The target was a bacterial conjugal transfer protein: MNNLYRIHCPVCRNKTRDRIREDTVLKNYPLYCPKCKQETLIKVKNLQITTITEPDTLDAEPMNL

The starting antibody Fv, with its heavy (HC) and light (LC) chains each numbered sequentially, was: VH: EVQLVQSGAEVKKPGESLKISCKGSGYTFTSDFIGWVRQMPGKGLEWMGIIYIRTGFTRYSPSFQGQVTISADKSITTAYLQWSSLKASDTAMYYCARKGRKFGERRYDLWGQGTLVTVSS VL: DIVMTQTPLSSPVTLGQPASISCRSSQSLVELDDEQMLSWLQQRPGQPPRLLIYEASNRASGVPDRFSGSGAGTDFTLKISRVEAEDVGVYYCMQGMDIPSTFGGGTKVEIK

Every structure and binding outcome described here came from computation, and none from measurement.

Taken on its own, R to Y at HC position 54 appeared to disfavor predicted binding strongly. In the starting design, this CDR-H2 arginine formed salt bridges with target E39 and E54. The variant could not be placed reliably, perhaps because a neutral tyrosine could not replace that charge pairing.

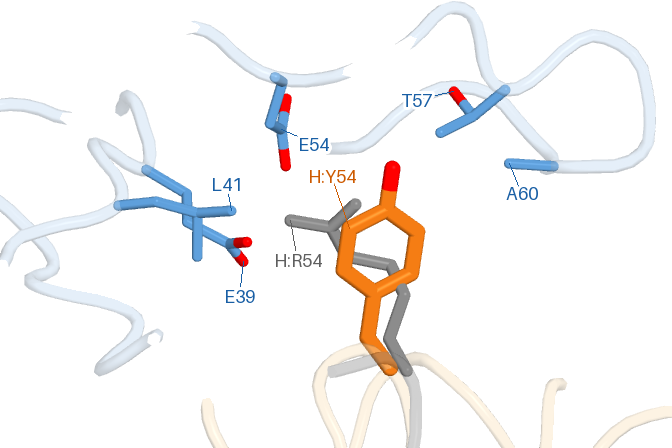
R to Y at HC position 54 on the earlier pose, with the old side chain gray, the new one orange and target residues, including E39 and E54, blue. The close-ups each come from a single predicted structure, whose polar contacts are dashed; the description keeps to bonds found in a majority of the models.

The bottom line on F to S at HC position 57 was much poorer predicted binding. The CDR-H2 ring had rested against target strand residues L26, N28, Y29 and P30. A small, polar serine probably left this surface uncovered, and no dependable complex emerged.

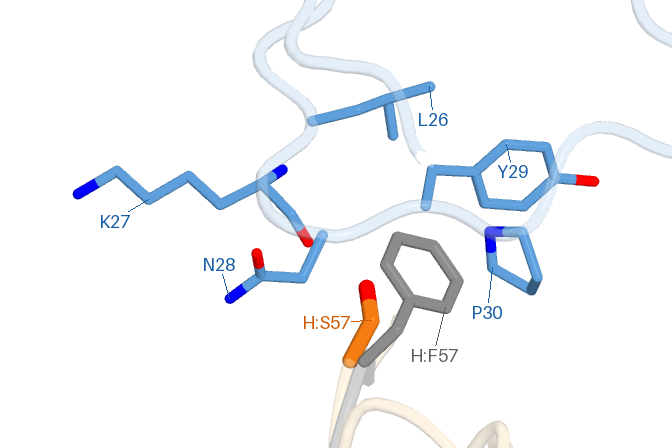
F to S at HC position 57, overlaid on the earlier pose beside target L26 through P30.

With F to I at HC position 33 included, the binder was expected to fall far short of the working design, still the starting sequence. This CDR-H1 phenylalanine had lain against target P30. Aromatic faces pack well on proline rings, which may explain why the branched isoleucine gave no convincing pose.

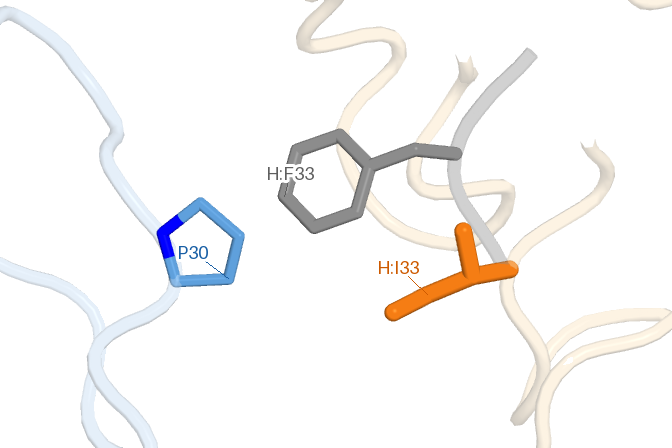
F to I at HC position 33, beside target P30.

In silico, L to I at LC position 32 sharply lowered affinity for the target. The CDR-L1 leucine had touched target R6 and K15, whereas the variant's placement was uncertain. The contacts did not explain so large an effect from so conservative a mutation.

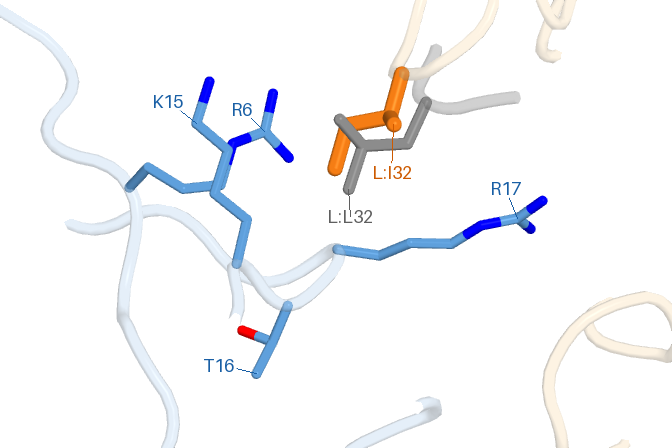
L to I at LC position 32, near target R6, K15, T16 and R17.

L to D at LC position 32 was predicted to disfavor complex formation heavily. Although the target neighbors R6 and K15 were basic, aspartate yielded no reliable pose. Together with the isoleucine result, this suggested that leucine's particular shape suited the hydrocarbon stems of those side chains.

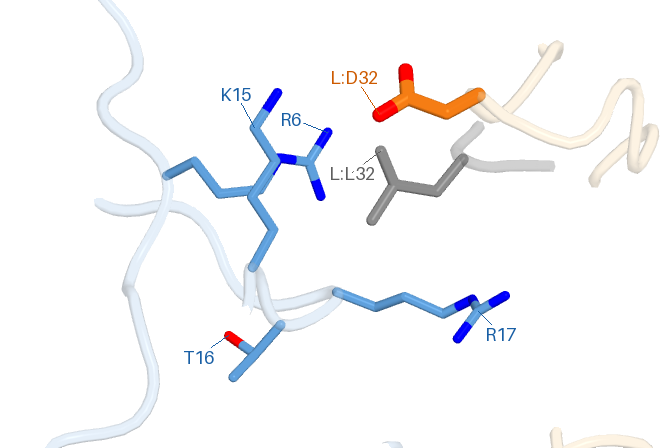
L to D at LC position 32, overlaid on the earlier pose near target R6 and K15.

Taken together, F to L at HC position 33 and F to V at HC position 57 greatly weakened modelled binding. Both rings had met target P30, and HC F57 also covered target L26, N28 and Y29. The smaller aliphatic groups supported no trustworthy pose, but their separate effects were unresolved.

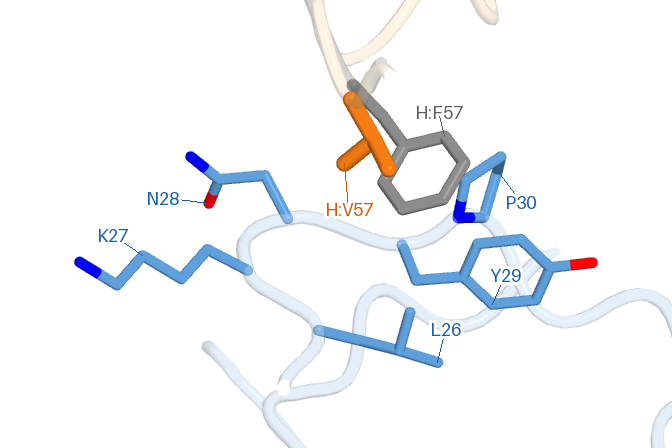
F to V at HC position 57, set on the earlier pose beside target L26 through P30.

The verdict on E to R at LC position 31 was far poorer computed binding. The CDR-L1 glutamate had formed a salt bridge with target R6 and leaned on target R17. Reversing its charge presumably turned attraction into repulsion, and the binding geometry became uncertain.

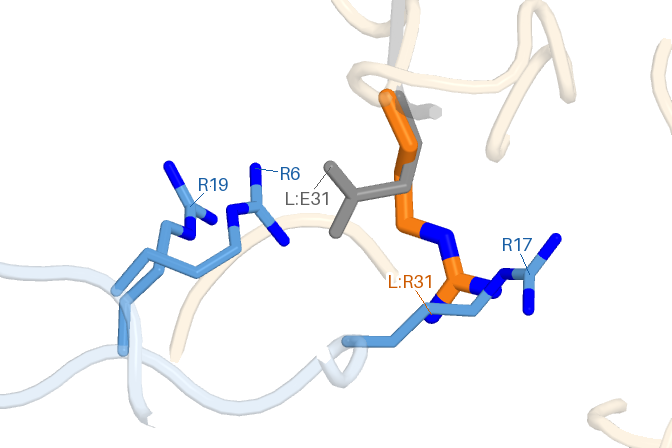
E to R at LC position 31, set on the earlier pose near target R6, R17 and R19.

With T to S at HC position 55 included, the binder was predicted to outbind the working design, and the mutation was kept. Serine preserved the CDR-H2 hydrogen bond to the target N28 backbone and the contact with target L41, and now also packed against N28. Removing a methyl group may have allowed a closer fit. Elsewhere, HC F103 gained contact with target R17, while HC R54 lost its salt bridge to target E54.

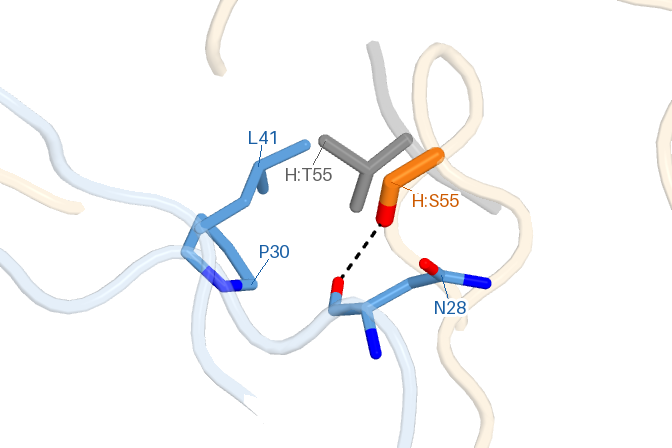
T to S at HC position 55, with target N28, P30 and L41.

In silico, S to F at HC position 55 reduced affinity steeply. Phenylalanine lacked the hydroxyl that serine and threonine had offered the target N28 backbone, and its bulk may have crowded target L41. No credible pose was found.

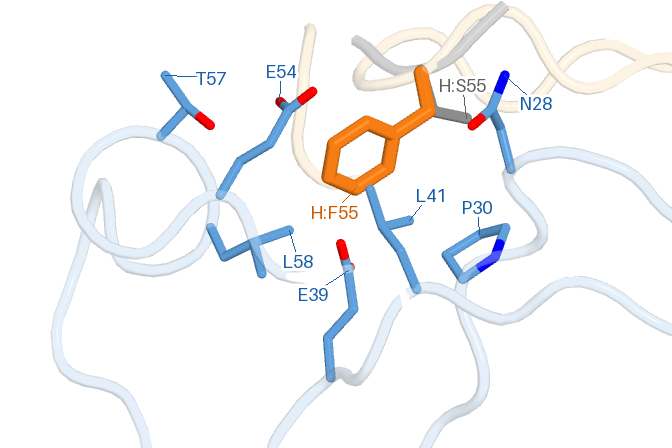
S to F at HC position 55, overlaid on the earlier pose near target N28, P30 and L41.

F to S at HC position 57, now alongside HC S55, was predicted to hinder complex formation severely. The ring had still covered target L26, N28, Y29 and P30, and without it the pose was again unresolved. The nearby serine evidently did not compensate.

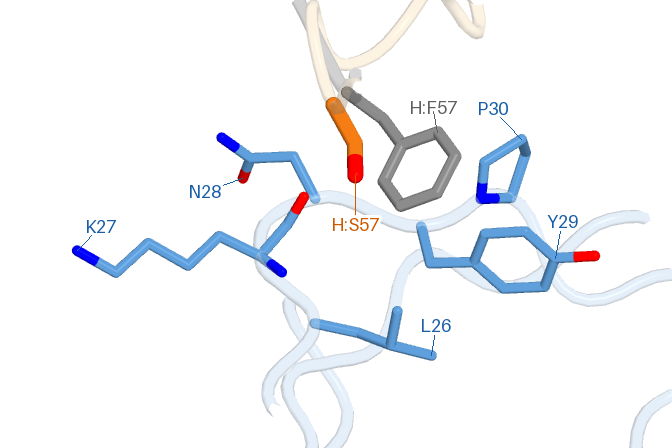
F to S at HC position 57, set on the earlier pose against target L26 through P30.

Taken as a pair, R to A at HC position 101 and D to G at LC position 98 strongly disfavored predicted binding. The CDR-H3 arginine had formed a salt bridge with target E39, and the CDR-L3 aspartate another with target R19. Losing both might explain the lack of a reliable pose, though neither mutation could be blamed alone.

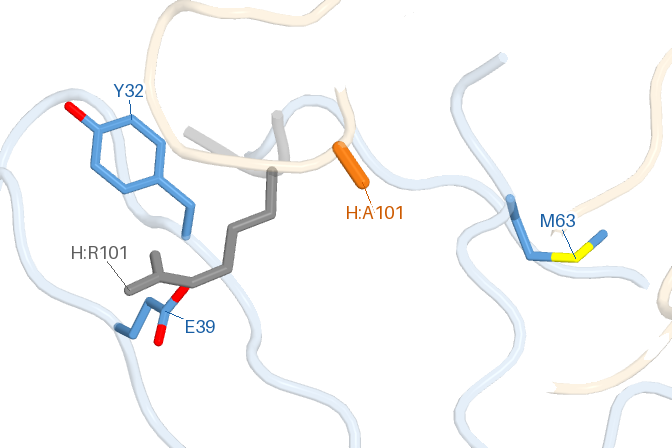
R to A at HC position 101, with target Y32, E39 and M63.

The net result of F to W at HC position 103 was essentially unchanged predicted binding. The larger CDR-H3 ring retained contact with target R17 and P34 and also reached target T16. This extra contact brought no evident benefit, so the working design kept phenylalanine.

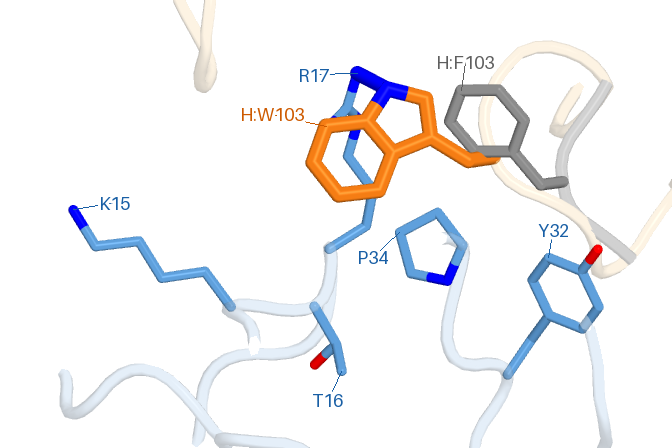
F to W at HC position 103, near target T16, R17 and P34.

With M to W at LC position 97 included, the binder was expected to outbind the working design by a wide margin, and the mutation was carried forward. Like methionine, tryptophan made a backbone hydrogen bond to target R19, but it also packed against target L4 and R19. Its broad ring, projecting from CDR-L3, plausibly suited both the leucine and the long arginine side chain. The pose shifted, and LC D98 lost its salt bridge to target R19.

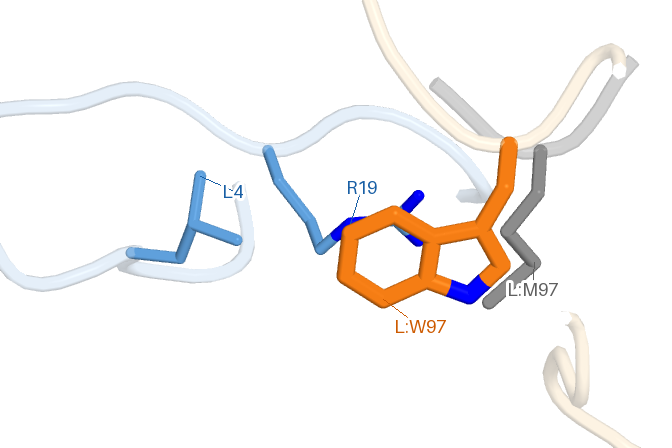
M to W at LC position 97, with target L4 and R19.

In silico, I to P at HC position 53 combined with F to S at HC position 103 raised affinity, and both entered the working design. HC position 53 made no consistent target contact before or after. HC S103 kept the ring's contacts with target R17 and Y32 but not P34, while HC R106 exchanged packing against target R17 for a hydrogen bond to its backbone. Proline might have stiffened CDR-H2, or serine made room in CDR-H3, but no variant separated the two.

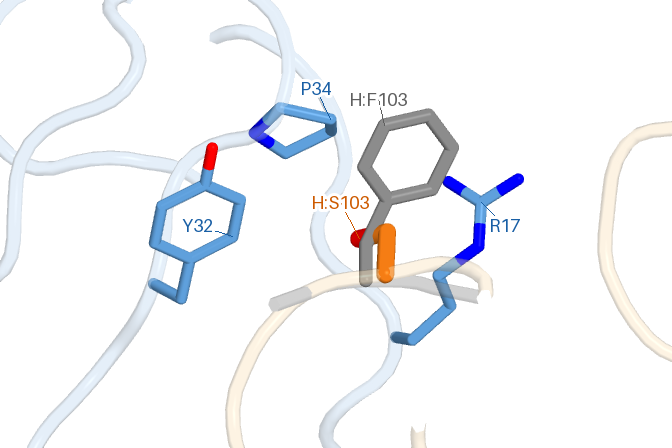
F to S at HC position 103, with target R17, Y32 and P34.

F to M at HC position 57 with K to I at HC position 102 was predicted to disfavor complex formation greatly. The phenylalanine had covered target L26, N28, Y29 and P30, and the CDR-H3 lysine had touched target Y32. The absence of a dependable pose fitted a need for the ring, although the lysine mutation could also have contributed.

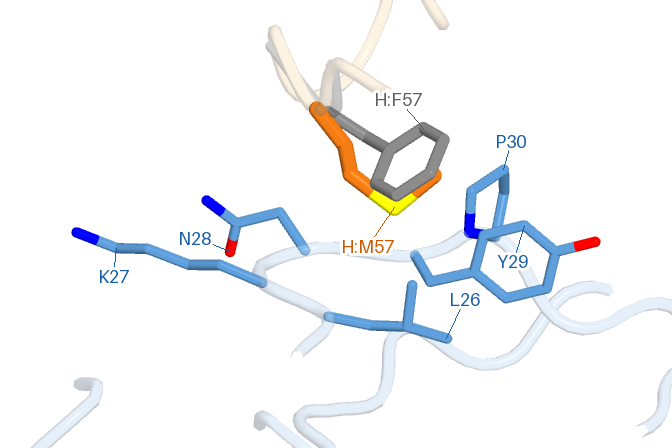
F to M at HC position 57, overlaid on the earlier pose beside target L26 through P30.

Taken together, F to Y at HC position 57 and R to N at HC position 101 appeared roughly neutral for predicted binding, and neither was kept. Tyrosine covered the same target residues as phenylalanine. Asparagine replaced arginine's packing against target P30 and E39, and its salt bridge to the latter, with hydrogen bonds to E39 and the P30 backbone. Retaining a ring and a polar partner for the glutamate may have sufficed.

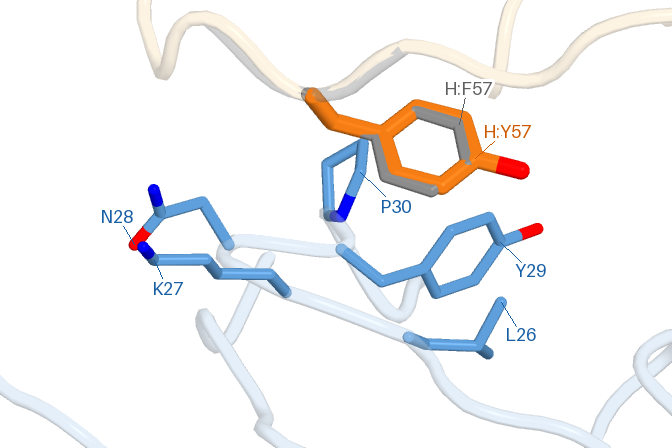
F to Y at HC position 57, beside target L26 through P30.

The best design overall carried I to P at HC position 53, T to S at HC position 55, F to S at HC position 103 and M to W at LC position 97. It had a confidently modelled interface and was predicted to bind far better than the start.

Its sequence was: VH: EVQLVQSGAEVKKPGESLKISCKGSGYTFTSDFIGWVRQMPGKGLEWMGIIYPRSGFTRYSPSFQGQVTISADKSITTAYLQWSSLKASDTAMYYCARKGRKSGERRYDLWGQGTLVTVSS VL: DIVMTQTPLSSPVTLGQPASISCRSSQSLVELDDEQMLSWLQQRPGQPPRLLIYEASNRASGVPDRFSGSGAGTDFTLKISRVEAEDVGVYYCMQGWDIPSTFGGGTKVEIK

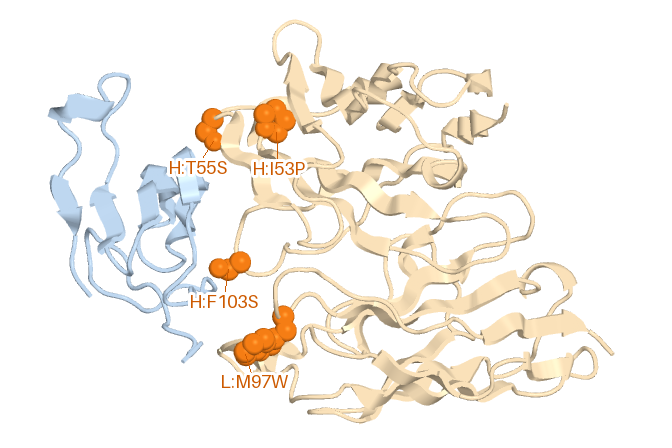
The final complex, with the target pale blue, the binder pale orange and side chains that differ from the start as orange spheres.

On the target's strands, the predictions favored aromatic rings at HC positions 33 and 57 around target P30, and a small hydroxyl side chain at HC position 55 for the target N28 backbone. Target E39 was served by HC Y52, R54 and R101, although asparagine at HC position 101 was tolerated alongside HC Y57.

On the target's basic loops, they favored glutamate at LC position 31, leucine at LC position 32 and tryptophan at LC position 97, with the unvaried LC D33 and E35 pairing with target R17. HC position 103 needed no ring, at least in the presence of HC P53. The predictions argued against nonaromatic residues at HC positions 33 and 57, tyrosine in place of the charge at HC position 54, bulk at HC position 55, positive charge at LC position 31 and even a modest change of shape at LC position 32.